The target was a YtkA-like domain-containing protein from Chloroflexota.

Target sequence: MRNLLIIILLLTLVGCRESAQPTPTRAPDAPRLILEVDPDPPAVGEAALLITLTAPDGQPIDGAQITVRGDMNHAGMQPVMGLSAGSESGVYRVPFRWTMGGDWIITVTASLPDGAQIVETFDLSVES

Starting nanobody, numbered sequentially along the chain: QVQLVESGGRLVQTGGSLRLSCAASGDLSSVSFMGWFRQAPGKEREFVAAIEWSGGNTYYADSVAGRFTISRDNAKNTVALQMNSLKPEDTAIYYCAAFAFGSPGDPKDYWGQGTQVTVSS

A model of the two together, with the target as the first chain:
């Protein structure tokens, strides 16, 4: 059993792939949401998604509820859902599971403490 | 829709134990997680524990790990939170929550009305 709380982010030299290209789903003046995956590159098995949430002025945003939905490009496959347990300095850790190799669409929904909601999508390829 | 009703909150002394229960009803077919959150006066709601509806994996906030245990009873659609070694900082309203698949970008979350836990020194 692994705790879901935000970890000490010590992996500064591990290359986080900036490969996710967000689909335009939001106004340009909204908070910024960055997705990193661990392991990177992603492969079938247990994983973690790290979401960094920043206000337009650069300040970290804590206290959001992060929900992640992973959809694969295969008909009939059930989506994979992830839920954040908390954050530190705007970084949210979401336990996740890549159930198959292939192309995934990752939808991240952040419900902010002020009631606003941010939705971003990312395309990722997961290795078998 | 999903409805959640918490029970079991009360006043207990430091070091005591308490068991919370959450009864779920309605259409649970798309529920992915159920769990417990808490909110102390003047603070934001914070995560306590969750259990995956499929597979049964459990997750805990660091502040409660080793002291609290989440479990579920599939036959009764209930989720329980066993709270041991209670401390005054555990004082809060405890909310049961369920998180379900929805449309992409529109996840469904359901919340109970809360049950008060007070831990006296």

Every structure and binding outcome described here came from computation rather than measurement.

## Variant 1: position 32

The first swap changed serine 32 to alanine in the binder's CDR1, where the serine lay against the target's Met81. The prediction was that binding went up, and Ala32 was carried forward. Alanine kept the same contact, so the gain may have come from presenting a small, nonpolar side chain to the methionine in place of a hydroxyl.

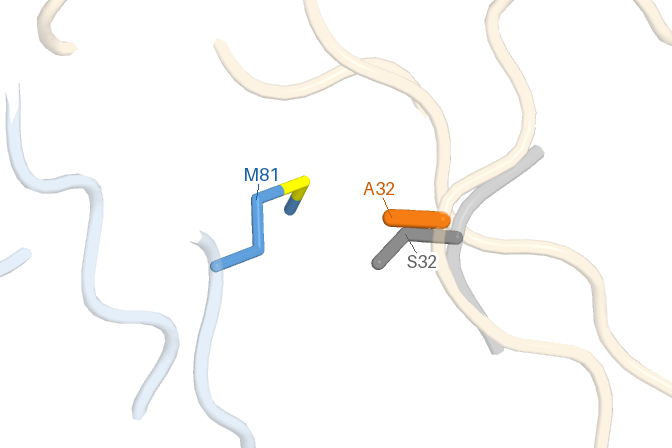
Serine 32 (gray) to alanine (orange), with the target's Met81 in blue. Dashes in these pictures mark polar contacts in a single prediction; the text follows the consensus of the predictions, so the two can differ.

## Variant 2: positions 100, 104 and 107

In CDR3, alanine 100 was changed to leucine, proline 104 to glutamate and proline 107 to threonine. The alanine had grazed the target's Met81, while Pro104 had rested on its Arg69 and Pro107 on its Thr67 and Thr109. With these swaps predicted binding rose sharply, and the variant became the best design so far.

Leu100 still only grazed Met81, and Glu104 held no lasting contact, but the binder's Thr107 lay against Thr67, Arg69 and Met81. Elsewhere in the loop, Phe99 gained contact with Met81, Phe101 reached Arg69, and Asp106 formed a backbone hydrogen bond to Arg69. Removing the prolines may have let the loop settle onto the target's strands, although no swap could be credited alone.

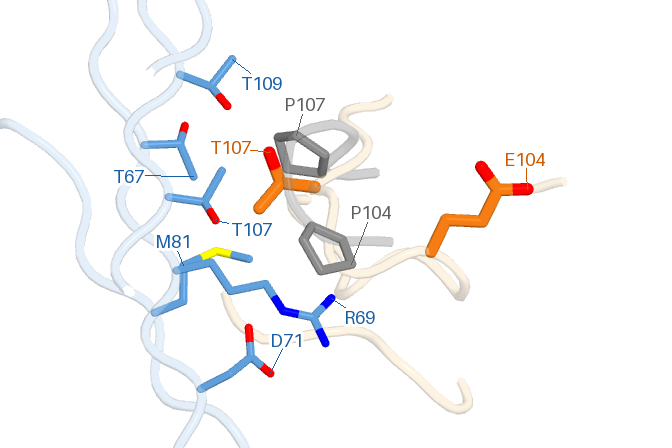
Proline 107 to threonine and proline 104 to glutamate, with target residues including Thr67, Arg69, Met81 and Thr109.

## Variant 3: position 101

Phenylalanine 101, which spanned the target's Arg69, Pro79, Val80 and Met81, was changed to leucine. The swap counted as a heavy loss for predicted binding. Leucine reached only Met81 and the binder shifted, breaking the salt bridge from its Glu52 to the target's Arg97 and the packing of its Phe99 against Met81 and Leu83. The broad ring probably anchored the loop across a patch that leucine could not cover.

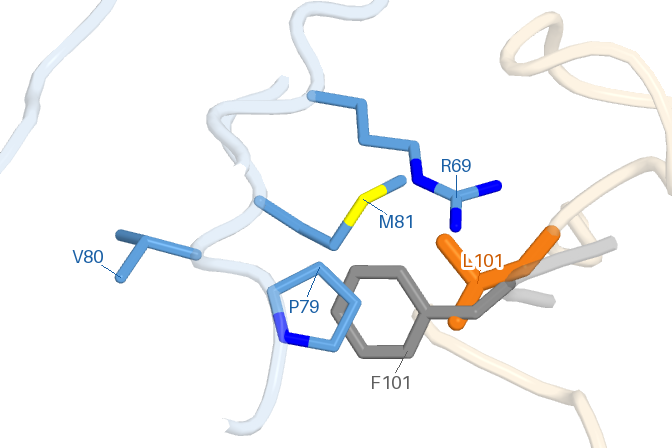
Phenylalanine 101 to leucine, with the target's Arg69, Pro79, Val80 and Met81.

## Variant 4: positions 33, 100 and 101

This variant changed phenylalanine 33 to leucine, leucine 100 to glutamate and phenylalanine 101 to methionine. On the target, Phe33 had covered Met81, Gly82 and Leu83, Leu100 had brushed Met81, and Phe101 had spanned Arg69 and Pro79 through Met81. The complex was expected to form far less readily than with the best design so far.

Leu33 missed Gly82, Glu100 found no stable partner, and Met101 kept only Arg69 and Pro79. The binder moved, losing the Glu52 salt bridge, the Asp106 hydrogen bond and the contact of Phe99 with Met81. Loss of the aromatic rings was a plausible cause, though the new charge could have contributed.

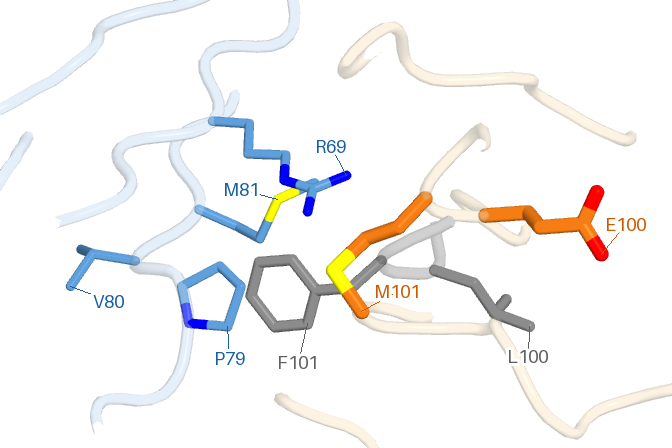
Phenylalanine 101 to methionine and leucine 100 to glutamate, with the target's Arg69, Pro79, Val80 and Met81.

## Variant 5: position 99

Phenylalanine 99, seated on the target's Met81 and Leu83, was changed to aspartate. In the prediction, this binder fell far short of the best design so far. It could not be placed reliably on the target, perhaps because a short, charged side chain was costly to bury against hydrophobic residues.

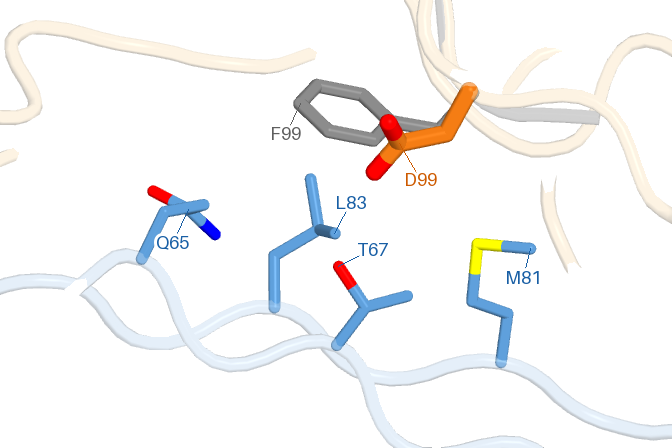
Phenylalanine 99 to aspartate, overlaid on the earlier pose, with the target's Gln65, Thr67, Met81 and Leu83.

## Variant 6: positions 33, 52 and 107

The binder's phenylalanine 33, glutamate 52 and threonine 107 were each changed to tyrosine. The first had covered the target's Met81 through Leu83, the second had paired with Arg97, and the third had touched Thr67, Arg69 and Met81. The computed verdict was that binding fell steeply.

The binder sat in a different orientation. Tyr33 lay along Leu83, Ser84 and Ala85 and hydrogen-bonded to the Leu83 backbone, Tyr52 met Gln65 and Leu83 and bonded to the Ser84 backbone, and Tyr107 reached Ala85, Arg93 and Pro95. The larger side chains may not have fitted the original arrangement, and their new contacts apparently did not compensate.

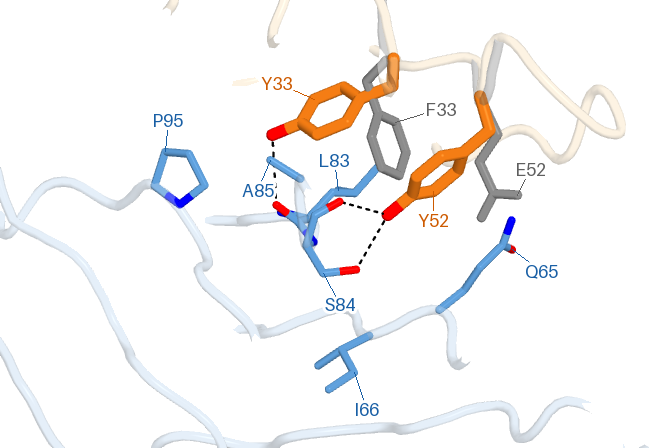
Phenylalanine 33 and glutamate 52 to tyrosine, with the old binder overlaid on the new pose near the target's Gln65, Leu83, Ser84 and Ala85.

## Variant 7: positions 32, 52 and 101

The swaps were alanine 32 to isoleucine, glutamate 52 to tyrosine and phenylalanine 101 to alanine. Ala32 had touched the target's Met81, Glu52 its Arg97, and Phe101 its Arg69 and Pro79 through Met81. Predicted binding dropped sharply, and no dependable bound arrangement emerged. Removing the Phe101 ring could have sufficed, given variant 3, but the effects were not separable.

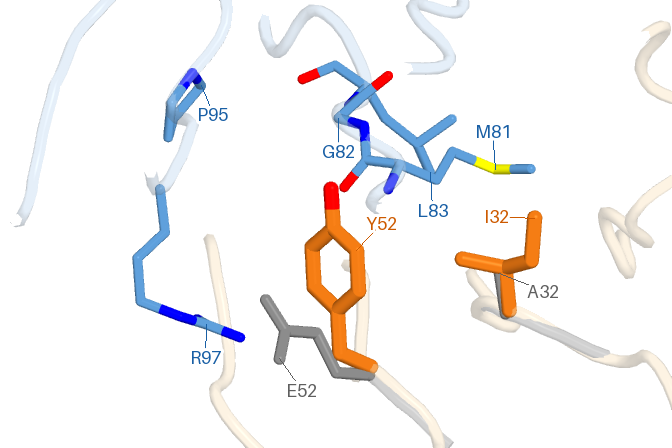
Glutamate 52 to tyrosine and alanine 32 to isoleucine, overlaid on the earlier pose, with target residues including Met81 and Arg97.

## Variant 8: positions 100, 102 and 105

Leucine 100 was changed to glycine, glycine 102 to tyrosine and glycine 105 to serine. Gly102 had made a backbone hydrogen bond to the target's Arg69, whereas Leu100 had only skimmed Met81, and Gly105 the target's Arg69, Asp71 and Thr107. The combination was a major setback for predicted binding. The binder's placement became uncertain, leaving no contacts to interpret; possibly the original glycines allowed a close turn that larger residues disturbed.

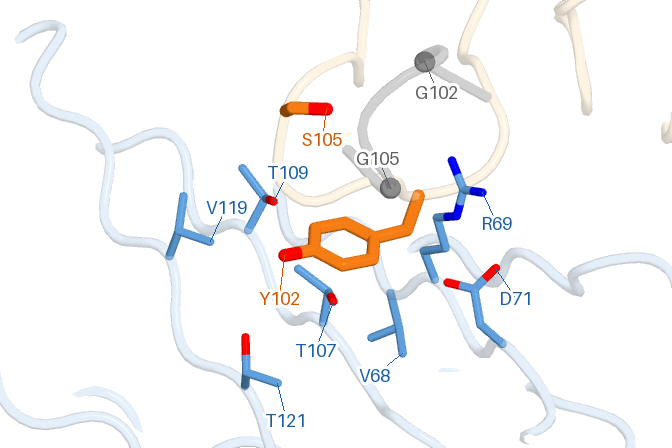
Glycine 102 to tyrosine and glycine 105 to serine, overlaid on the earlier pose, with target residues including Arg69, Asp71 and Thr107.

## Variant 9: position 32

Alanine 32, adjoining the target's Met81, was changed to valine. With this swap the complex was expected to form less readily. Valine still touched Met81, so the contacts did not explain the decline. Since alanine outdid both serine and valine, the site seemed to prefer a side chain that was both nonpolar and very small.

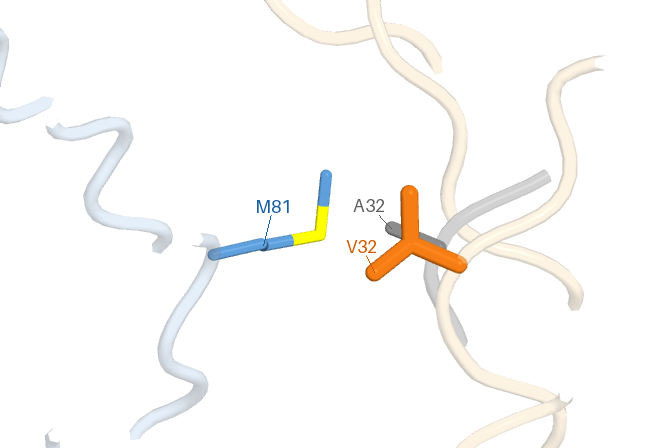
Alanine 32 to valine, beside the target's Met81.

## Variant 10: position 106

Aspartate 106, which made a backbone hydrogen bond to the target's Arg69, was changed to glutamine. As modelled, the binder performed much like the best design so far, and the swap was not kept. Glutamine preserved the bond, suggesting that the main chain mattered more here than the negative charge.

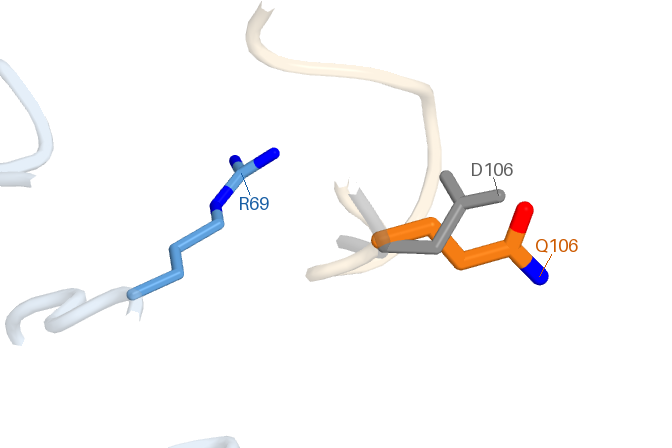
Aspartate 106 to glutamine, beside the target's Arg69.

## Variant 11: position 107

The binder's threonine 107, nestled against the target's Thr67, Arg69 and Met81, was changed to aspartate. The prediction was that binding went far down, with no trustworthy placement on the target. Although aspartate can pair with arginine, it lacks threonine's methyl group, and its charge may have been poorly tolerated beside Met81.

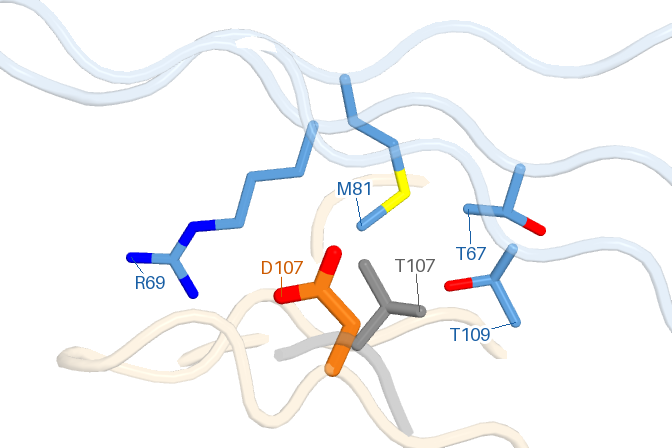
Threonine 107 to aspartate, overlaid on the earlier pose, with the target's Thr67, Arg69, Met81 and Thr109.

## Variant 12: position 99

Phenylalanine 99 was changed to methionine at its contact with the target's Met81 and Leu83. Computed binding declined steeply. Methionine merely brushed Thr67 and Leu83, and the binder shifted. Its Thr107 gained the target's Thr109, but Phe101 left Val80, and the Glu52 salt bridge and Asp106 hydrogen bond disappeared. Together with variant 5, this suggested that the site needed the ring's shape as well as its hydrophobicity.

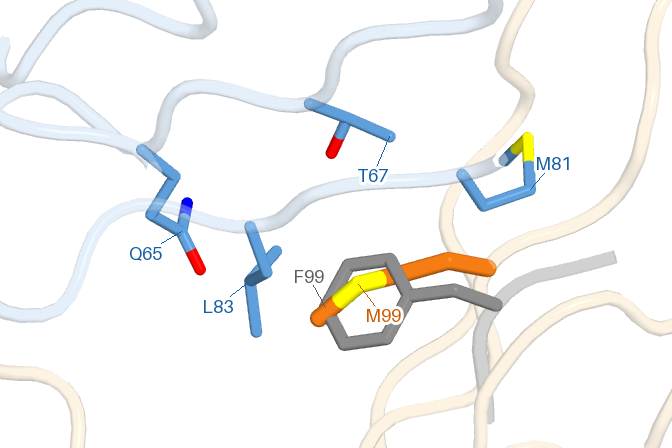
Phenylalanine 99 to methionine, with the target's Gln65, Thr67, Met81 and Leu83.

## Variant 13: position 102

Glycine 102, whose backbone bonded to the target's Arg69, was changed to aspartate. This amounted to a large loss in predicted binding. Asp102 made no persistent contact, and the binder's Asp106 lost its bond and Thr107 its packing with Arg69, although Phe99 gained the target's Thr67. A side chain here probably disturbed the loop's fit around the arginine, despite the complementary charge.

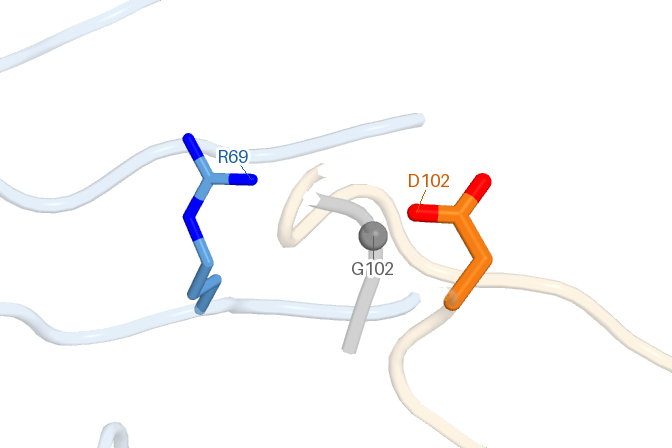
Glycine 102 to aspartate, beside the target's Arg69.

## Variant 14: positions 33, 100 and 106

Phenylalanine 33 was changed to isoleucine, leucine 100 to asparagine and aspartate 106 to proline. These had respectively covered the target's Met81 through Leu83, grazed Met81 and bonded to Arg69. The complex was predicted to form much less readily.

Ile33 missed Gly82, Asn100 had no regular partner, and Pro106 lay against the target's Val119 instead of bonding to Arg69. The Glu52 salt bridge broke, Phe101 left Val80, Phe99 gained Thr67, and the binder's Thr107 exchanged its Arg69 contact for a backbone hydrogen bond to Thr109. Both the missing ring and proline's constrained backbone may have contributed.

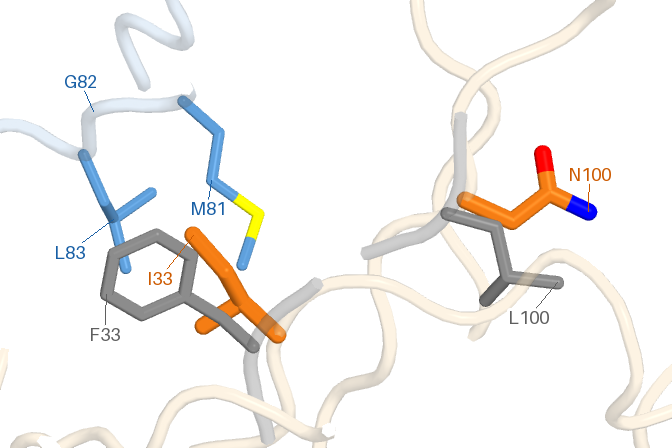
Phenylalanine 33 to isoleucine and leucine 100 to asparagine, with the target's Met81, Gly82 and Leu83.

## Variant 15: positions 50, 59 and 100

The swaps were alanine 50 to proline, tyrosine 59 to arginine and leucine 100 to phenylalanine. Tyr59 had rested on the target's Pro95, while Ala50 and Leu100 had lightly touched Leu83 and Met81, respectively. The modelled binder greatly underperformed the best design so far and could not be positioned with confidence. Proline may have distorted CDR2, or arginine may have been repelled by the target's Arg97, but neither was tested alone.

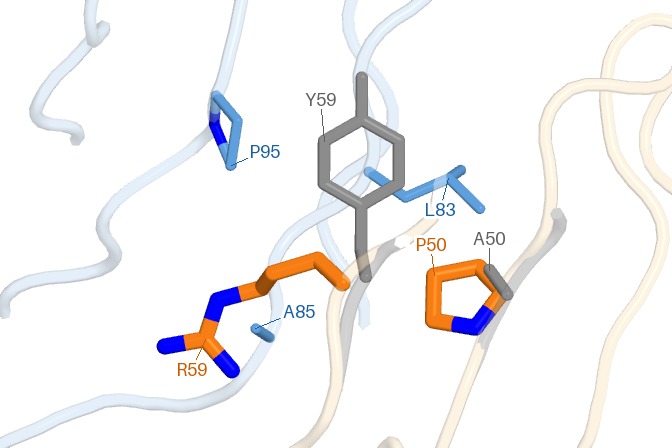
Tyrosine 59 to arginine and alanine 50 to proline, overlaid on the earlier pose, with the target's Leu83, Ala85 and Pro95.

## Variant 16: position 57

Asparagine 57 in CDR2, in glancing contact with the target's Arg97, was changed to serine. The computed verdict was that binding stayed about level, and asparagine was retained. Serine made no consistent contact, suggesting that this position contributed little.

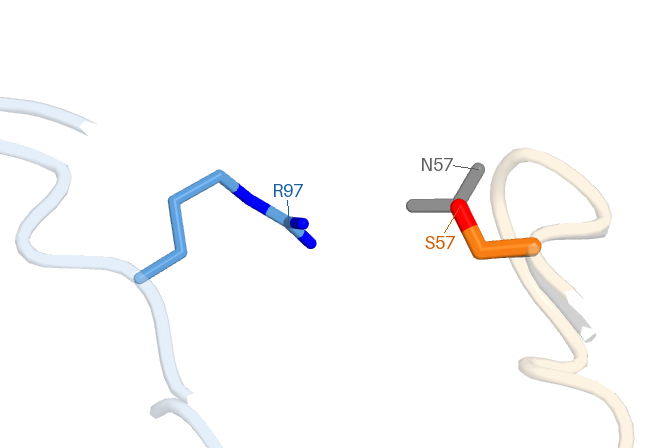
Asparagine 57 to serine, with the target's Arg97.

## Variant 17: positions 33, 106 and 107

The binder's phenylalanine 33 was changed to leucine, aspartate 106 to histidine and threonine 107 to serine. The phenylalanine had covered the target's Met81 through Leu83, the aspartate had bonded to Arg69, and the threonine had met Thr67, Arg69 and Met81. Predicted binding went down sharply, and the bound arrangement was left unresolved. Trimming the side chains around Met81 was a possible cause, though an effect of histidine could not be excluded.

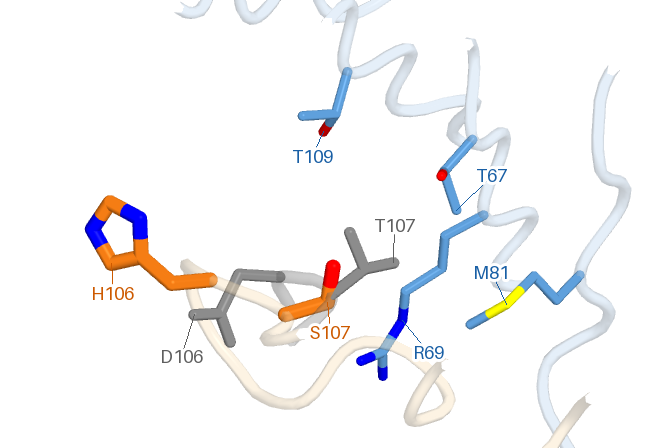
Threonine 107 to serine and aspartate 106 to histidine, overlaid on the earlier pose, with the target's Thr67, Arg69, Met81 and Thr109.

## The resulting design

The best design overall was variant 2, which carried serine 32 to alanine, alanine 100 to leucine, proline 104 to glutamate and proline 107 to threonine. Its interface was modelled with confidence, and its predicted binding far exceeded that of the starting nanobody.

Final sequence: QVQLVESGGRLVQTGGSLRLSCAASGDLSSVAFMGWFRQAPGKEREFVAAIEWSGGNTYYADSVAGRFTISRDNAKNTVALQMNSLKPEDTAIYYCAAFLFGSEGDTKDYWGQGTQVTVSS

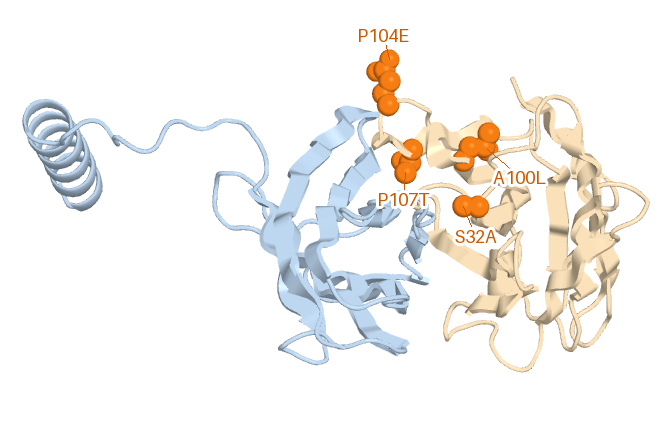
The final complex, with the target pale blue, the binder pale orange and the side chains that differ from the start as orange spheres.

The predictions favored a binder that surrounded the target's Met81 with nonpolar surface and engaged Arg69 through the CDR3 backbone. Single swaps supported phenylalanine at binder positions 99 and 101, a small alanine at 32, glycine at 102 and threonine over aspartate at 107. Phe33 on the strand around Gly82, Glu52 opposite Arg97 and Tyr59 against Pro95 also appeared worth keeping, although they were changed only in combinations. The framework's Phe37, Glu44 and Phe47, which met the target's Gln65, Pro113 and Ala85 respectively, went untested.

Glutamine at 106 and serine at 57 were tolerated. The changes to avoid, according to the predictions, were replacing the CDR3 rings with nonaromatic side chains, enlarging position 32, and placing aspartate at 102 or 107, however attractive the nearby Arg69 made a negative charge appear.